# A nanobody against a cold shock domain-containing protein

Target, a cold shock domain-containing protein: MPQGKIKKLTDKGFGFIETETGDLFFHLSAIRDGSFEQLYEGQTVEFESGQGPKGPRAEWVKAVD

Starting nanobody, numbered sequentially along its chain: EVQLVESGGGLVQAGGSLRLFCAASGFDMSKYDIAWLRQAPGKRREWVAYIMFDGTTFYADSVRDRFTISRDNAKNTVSLQMNSLKPEDTAIYFCAALREEGDASIGDEWGPYHWGQGTQVTVSS

Here is the predicted structure of the unmutated complex.
């Protein structure tokens, strides 16, 4: 599974994952096994790339414990 | 009234550069997140670069290391420097300002936008 680090969490319910190829947008609705408030910047996450209504985004994001 | 106007588009040969501008009227752009999106013929509109009000920037895979988003608070503008242009970069380029209070509803993860009308960039081989 691809992994990246949370680069930014906004107070608008979305964030960006830093990946090897670029930055990847994710929305709080894509979070698996947790909540947006439990995430932190720099945290390692697993993710799946996909497409949203405004371009590339994570289909899901999951914290790696 | 909030308005955004894109400019700086044109025809350029592959390998060339262009600088796009997004000028705001009716609001202080430095307090908003700003995105550049593009729409190529027959394709969905897609984000390419994003700058937060605090200056943090993000780039999609397709443009990383070639495009640079920046802001000029004195001119109330955001710009997109596009280098090493490819024919695949041909599109109408739009800037969008996210409202301070985002809408987290499913289906529009970025929230409501104020949109410009777009500026055409054509990259010939």
């Amino acid at each position: 599974m691809p992994q990246g680090k949370i680069k930014k969490l906004t107070d608008k319910g979305f964030g960006f994952i830093e990946t090897e190829t670029g930055d990847l947008f994710f929305h709080l609705s894509a979070i698996r096994d947790g909540s947006f408030e439990q995430l932190y910047e720099g945290q390692t996450v697993e993710f799946e790339s996909g497409q949203g209504p405004k371009g590339p985004r994570a289909e899901w994001v999951k914290a790696v414990d | 009234e909030v308005q955004l106007v894109e400019s700086g588009g044109g025809l350029v040969q592959a390998g060339g550069s262009l600088r796009l501008f997004c000028a705001a009227s009716g609001f202080d752009m430095s307090k908003y997140d700003i995105a550049w999106l593009r729409q190529a013929p027959g394709k969905r509109r897609e984000w390419v670069a994003y700058i937060m009000f605090d200056g943090t920037t993000f780039y999609a895979d397709s443009v990383r290391d070639r495009f640079t988003i920046s802001r000029d608070n004195a001119k109330n503008t955001v710009s997109l420097q596009m280098n090493s242009l490819k024919p695949e970069d041909t599109a109408i380029y739009f800037c969008a300002a996210l409202r301070e209070e985002g809408d987290a509803s499913i289906g529009d993860e970025w929230g409501p936008y104020h949109w410009g009308q777009g500026t055409q960039v054509t990259v010939s081989s």

All structures and binding effects described here came from computation, not from experiment.

## CDR2 and CDR3 at the target's strands and loops

The first mutant changed the binder's phenylalanine 58 to lysine, in CDR2, where the ring had rested against the target's Lys7, Lys8, Phe16 and Asp23. The substitution was predicted to weaken binding greatly relative to the starting design. No reliable pose emerged, plausibly because a flat packing surface had been exchanged for a positive charge beside two target lysines.

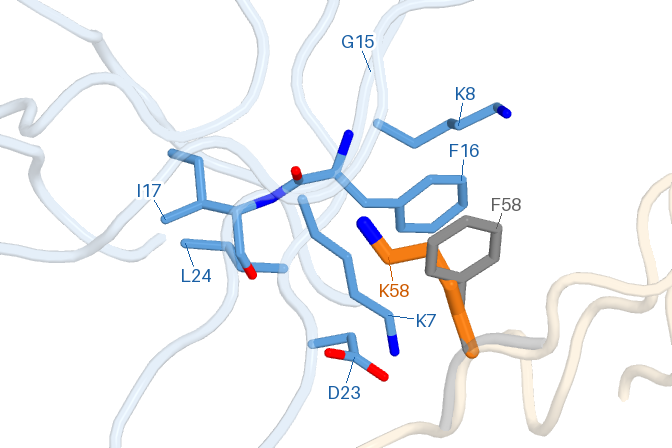
Phenylalanine 58 to lysine, overlaid on the earlier pose near target Lys7, Lys8, Phe16 and Asp23, with the old side chain gray, the new one orange and target residues blue. These views use one predicted model apiece and draw its polar contacts as dashes; the discussion ignores those that don't recur across predictions.

In CDR3, aspartate 108 to glutamate lengthened a side chain that had no consistent contact with the target. By the model, this mutant was less likely to bind than the starting design. It could not be placed with confidence, and the contacts did not explain the decline.

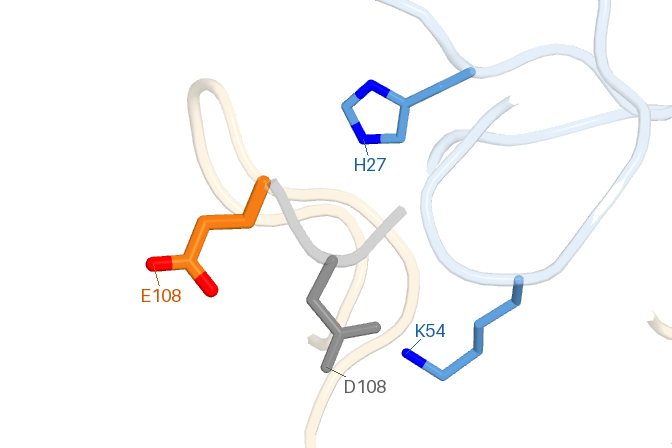
Aspartate 108 to glutamate, overlaid on the earlier pose, with target His27 and Lys54.

Tyrosine 59 to glutamate altered a CDR2 residue whose backbone hydrogen-bonded to the target's Asp23. Predicted binding weakened sharply, leaving the starting design as the running best. The complex had no dependable structure. Glutamate could in principle make the same backbone bonds, so repulsion from Asp23 or a loss of local support from the ring may have been responsible.

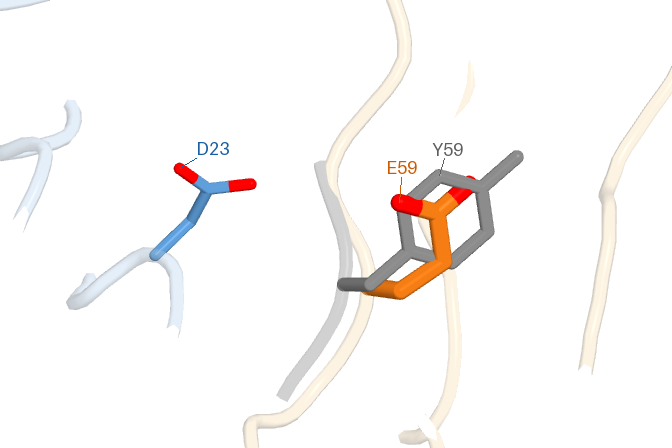
Tyrosine 59 to glutamate, superimposed on the earlier pose beside target Asp23.

Tyrosine 113 to phenylalanine removed the hydroxyl from a CDR3 ring that lay against the target's Lys54. This mutant was more likely to bind, by the model, and became the running best. Phe113 kept the Lys54 contact, and the binder's Leu98 gained packing against target Lys12. The ring alone was apparently enough to cover the hydrocarbon stem of Lys54.

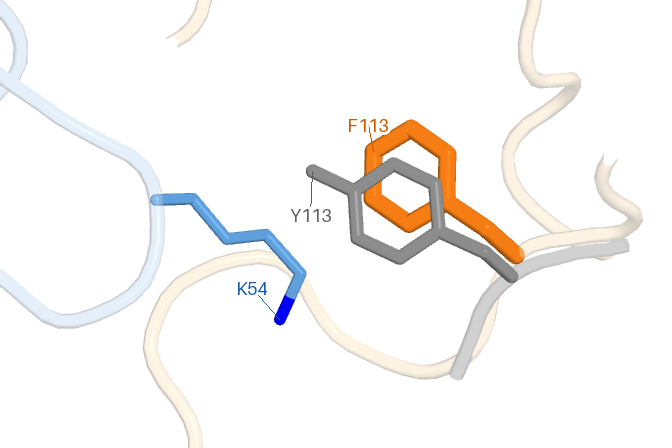
Tyrosine 113 to phenylalanine, shown with target Lys54.

## CDR2 at the target's Lys8

With Phe113 carried forward, aspartate 54 to leucine replaced a CDR2 acid that formed a salt bridge with the target's Lys8. The model rated the mutant far less likely to bind than the running best. Its placement was uncertain. Leucine has a similar branched outline but no charge, so it probably left the lysine's charged tip without a partner.

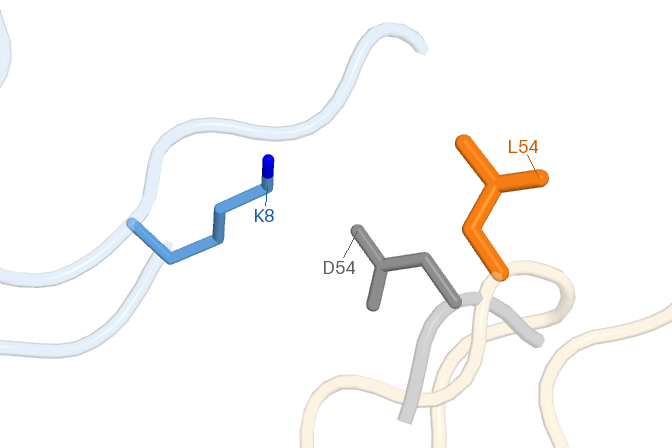
The binder's aspartate 54 to leucine substitution, beside target Lys8.

Nearby, methionine 52 to glutamine changed a CDR2 side chain that packed against the same target lysine. A large weakening of binding was predicted, and no trustworthy pose was found. The two side chains are similar in length, which suggested that the nonpolar character of methionine mattered beside Lys8.

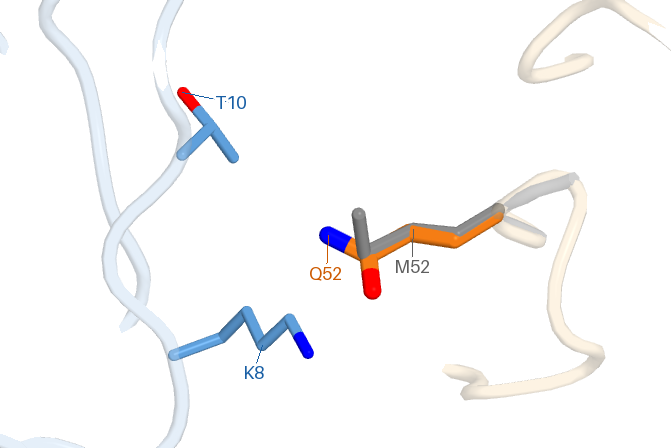
Methionine 52 to glutamine, overlaid on the earlier pose, with target Lys8 and Thr10.

## CDR3 and CDR1 at the target's Arg57, Lys12 and aromatic patch

Glutamate 109 to tyrosine replaced a CDR3 residue that touched the target's Phe25 and Arg57 and formed a salt bridge with the arginine. It was predicted to weaken binding severely. Tyr109 settled against target Phe25, His27 and Pro53, but the salt bridge was gone. The binder's Trp47 also lost contact with target Asp23, and its Leu98 with target Lys12 and Phe14. The new packing seemingly could not repay the lost charge pair and the loosening elsewhere.

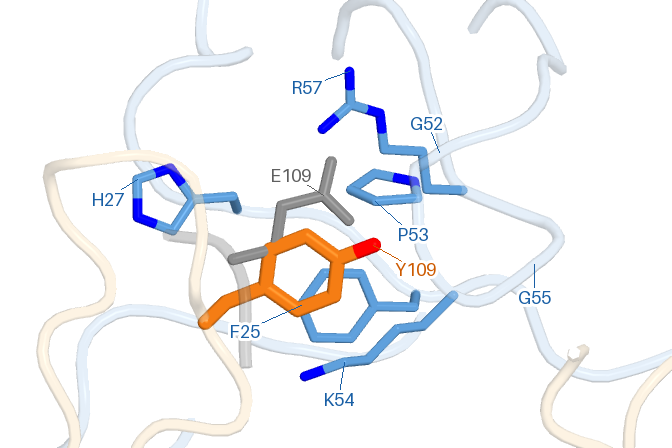
Glutamate 109 to tyrosine, among target Phe25, His27, Pro53 and Arg57.

Glutamate 101 to proline changed a CDR3 position with no persistent target contact. The substitution was predicted to strengthen binding and joined Phe113 in the running best. Pro101 packed against target Lys12, and the binder's Ala104 gained packing against target His27, although its Asp108 lost a salt bridge with target Lys54. Proline restricts the backbone, so it may have steadied the loop while offering Lys12 a small nonpolar surface.

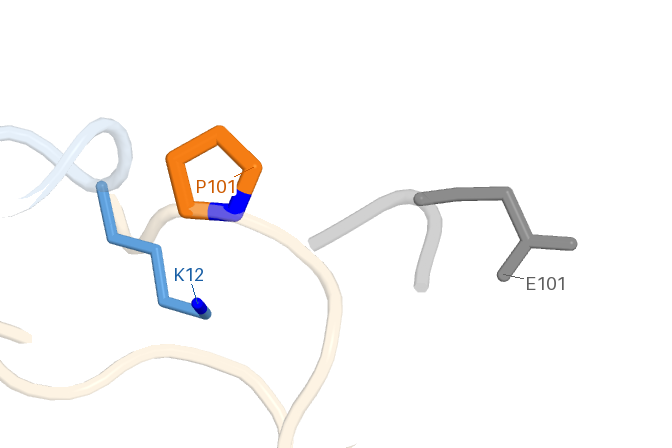
Glutamate 101 to proline near target Lys12, with the previous binder overlaid on the new pose.

In CDR1, aspartate 33 to glutamine put a longer, neutral amide in place of an acid that formed a salt bridge with the target's Lys12. Binding became far less likely, by the model, and the pose was unresolved. An amide can accept a hydrogen bond from lysine, but it probably could not replace the attraction and fit of the short carboxylate.

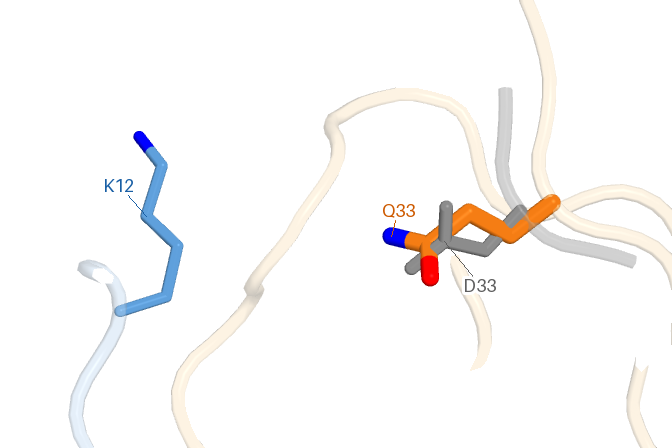
Aspartate 33 to glutamine, next to target Lys12.

Tryptophan 110 to valine shrank a CDR3 residue that lay across the target's Phe14, Phe16, Phe25 and Lys54. The prediction was for much weaker binding, with no convincing arrangement of the two chains. Valine is hydrophobic too, but was presumably too small to cover this aromatic patch as the indole ring had.

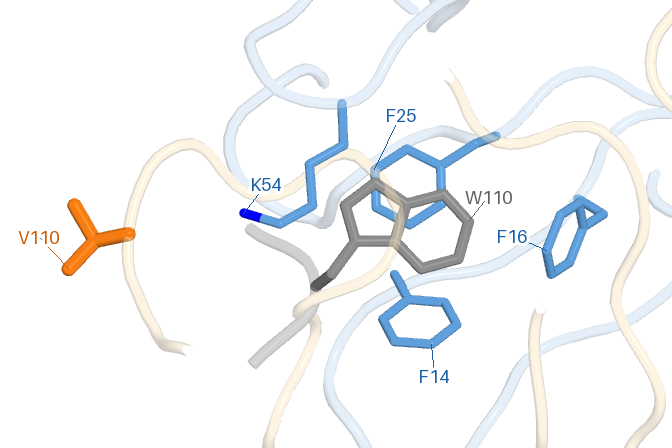
Tryptophan 110 to valine, superimposed on the earlier pose, with target Phe14, Phe16, Phe25 and Lys54.

Aspartate 33 to glutamate added a methylene to the CDR1 partner of target Lys12 while keeping its charge. By the model, the mutant was far less likely to bind than the running best, and its bound geometry remained uncertain. Taken with the glutamine result, this suggested that charge alone was insufficient and that the site suited the shorter reach of aspartate.

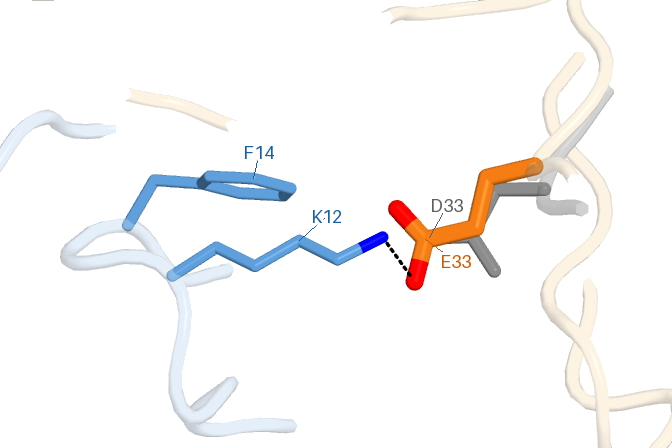
Aspartate 33 to glutamate, shown with target Lys12 and Phe14.

## CDR2 along the target's Lys7 and Lys8

Aspartate 54 to glycine removed the binder side chain that paired with the target's Lys8. This was predicted to weaken binding greatly, and no pose could be trusted. Leucine and glycine differ widely in size and flexibility, so the missing carboxylate was the simplest explanation for both results.

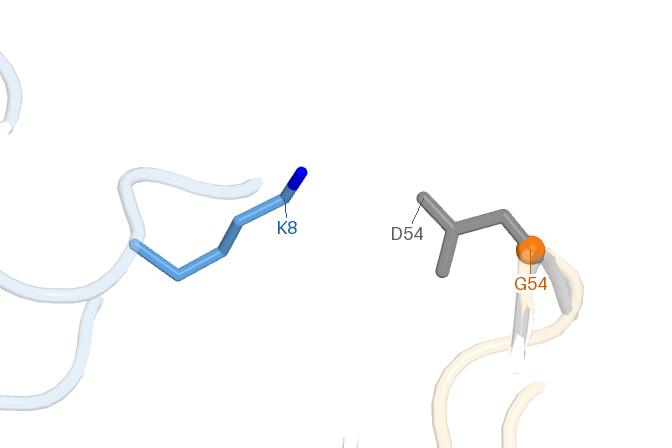
The binder's aspartate 54 to glycine substitution, overlaid on the earlier pose beside target Lys8.

Phenylalanine 58 to methionine placed a flexible, nonpolar chain where the CDR2 ring had met the target's Lys7, Lys8, Phe16 and Asp23. The model judged binding much less likely and gave no reliable complex. Because methionine adds no charge, repulsion was probably not the whole explanation for the earlier lysine mutant. The ring's shape appeared to matter in itself.

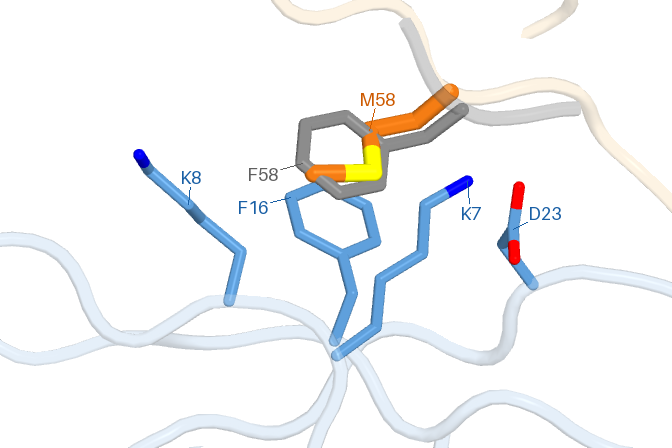
Phenylalanine 58 to methionine, among target Lys7, Lys8, Phe16 and Asp23.

## The charged residues of CDR3 and the CDR2 ring

Glutamate 109 to aspartate shortened the CDR3 acid, which in the running best touched the target's Phe25 and His27 and formed a salt bridge with Arg57. Binding was predicted to strengthen, and the substitution was carried forward. Asp109 now paired with target Lys54, while the binder's Asp108 took up the salt bridge with Arg57. Its Ala104 lost the packing against target His27. The gain may have come from giving each of these neighboring acids its own positive partner.

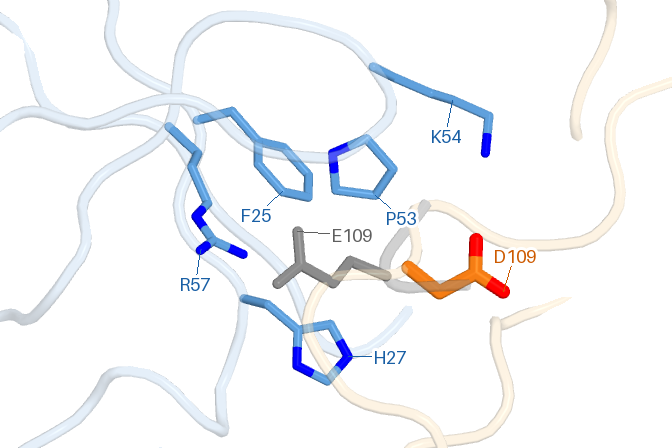
Glutamate 109 to aspartate, with target Phe25, His27, Lys54 and Arg57.

Arginine 99 to tyrosine changed a CDR3 residue that only grazed the target's Lys12. Against the new running best, the mutant was far less likely to bind, by the model, and had no well-defined pose. So slight a contact did not explain so large an effect, although the arginine may have helped shape the loop.

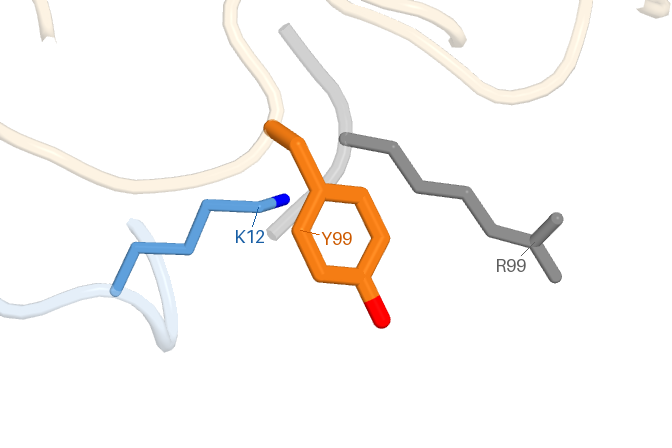
Arginine 99 to tyrosine, near target Lys12.

Phenylalanine 58 to asparagine put a small polar group at the CDR2 contact with target Lys7, Lys8, Phe16 and Asp23. Predicted binding fell steeply, and the binder could not be positioned reliably. A charged, a nonpolar and a polar replacement had now fared alike, supporting the inference that this site needed a broad, flat ring.

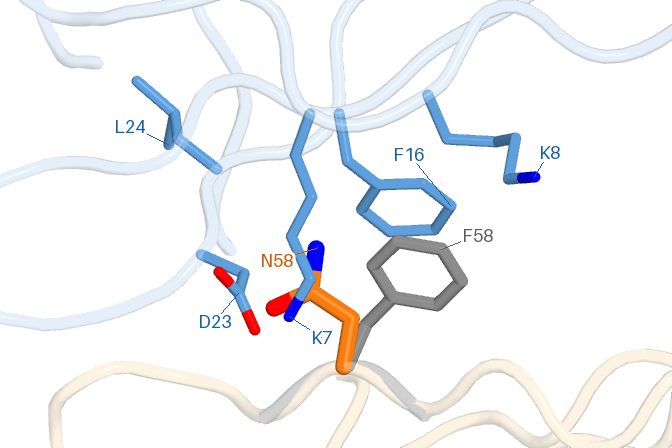
Phenylalanine 58 to asparagine, overlaid on the earlier pose, with target Lys7, Lys8, Phe16 and Asp23.

Aspartate 108 to glutamate was tried again in a changed setting, since this CDR3 residue now lay against the target's Pro53 and Arg57 and formed a salt bridge with the latter. It was predicted to weaken binding greatly, a larger setback than before. No secure pose was obtained. With Asp108 now engaged, extra length may have been harder to accommodate.

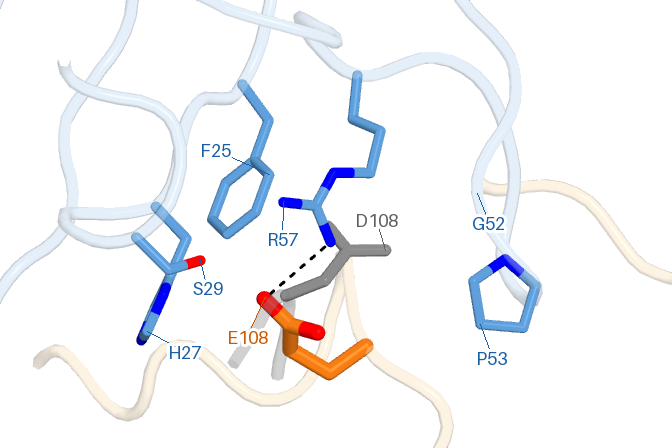
Aspartate 108 to glutamate, among target Phe25, His27, Pro53 and Arg57.

Aspartate 109 to histidine exchanged the CDR3 salt-bridge partner of target Lys54 for a mostly neutral ring. The mutant was much less likely to bind, by the model, and its contacts could not be assigned with confidence. Like tyrosine at this position, histidine added bulk and removed a negative charge, either of which could have been costly.

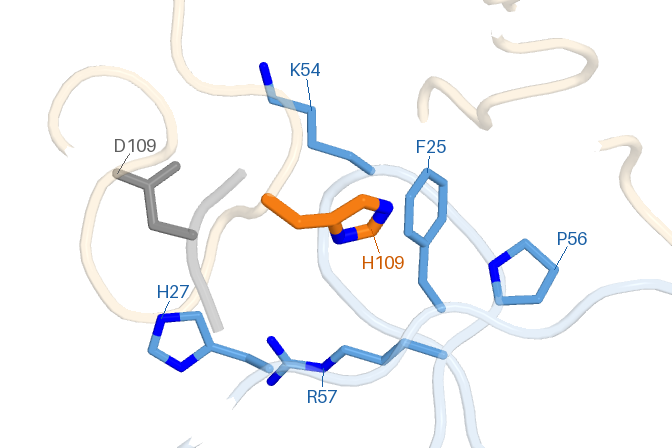
Aspartate 109 to histidine, shown with target Phe25, His27, Lys54 and Arg57.

## The whole interface

The best design overall combined tyrosine 113 to phenylalanine, glutamate 101 to proline and glutamate 109 to aspartate, all in CDR3. By the model, it was far more likely to bind than the starting nanobody, and its interface was predicted with confidence.

Final sequence: EVQLVESGGGLVQAGGSLRLFCAASGFDMSKYDIAWLRQAPGKRREWVAYIMFDGTTFYADSVRDRFTISRDNAKNTVSLQMNSLKPEDTAIYFCAALREPGDASIGDDWGPFHWGQGTQVTVSS

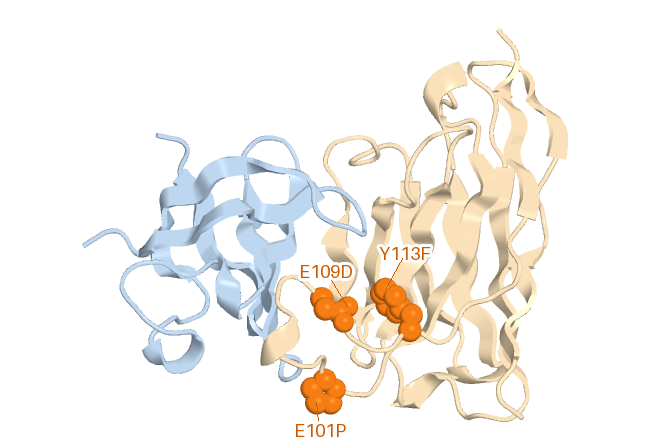
The whole final complex, with the target pale blue, the binder pale orange and the side chains that differ from the start as orange spheres.

The predictions favored large aromatic side chains over the target's Phe14, Phe16 and Phe25. The binder's Trp110 and Phe58 tolerated none of the replacements tried, and its Trp47 and Tyr50 shared that surface but were not varied. Nonpolar packing against target lysines was also favored, with binder Met52 at Lys8, Pro101 at Lys12 and Phe113 at Lys54. Binder Tyr59, bonded through its backbone to target Asp23, was preferred to an acid.

Opposite the target's positive charges, the predictions favored short acids on the binder: Asp33 for Lys12, Asp108 for Arg57 and Asp109 for Lys54. Aspartate outranked glutamate at each position. They also favored keeping the binder's Asp54 and Arg99, although neither made a steady target contact in the final model. The substitutions to avoid, on this computed evidence, were those that removed the aromatic rings, neutralized or lengthened the aspartates, or made binder position 52 polar.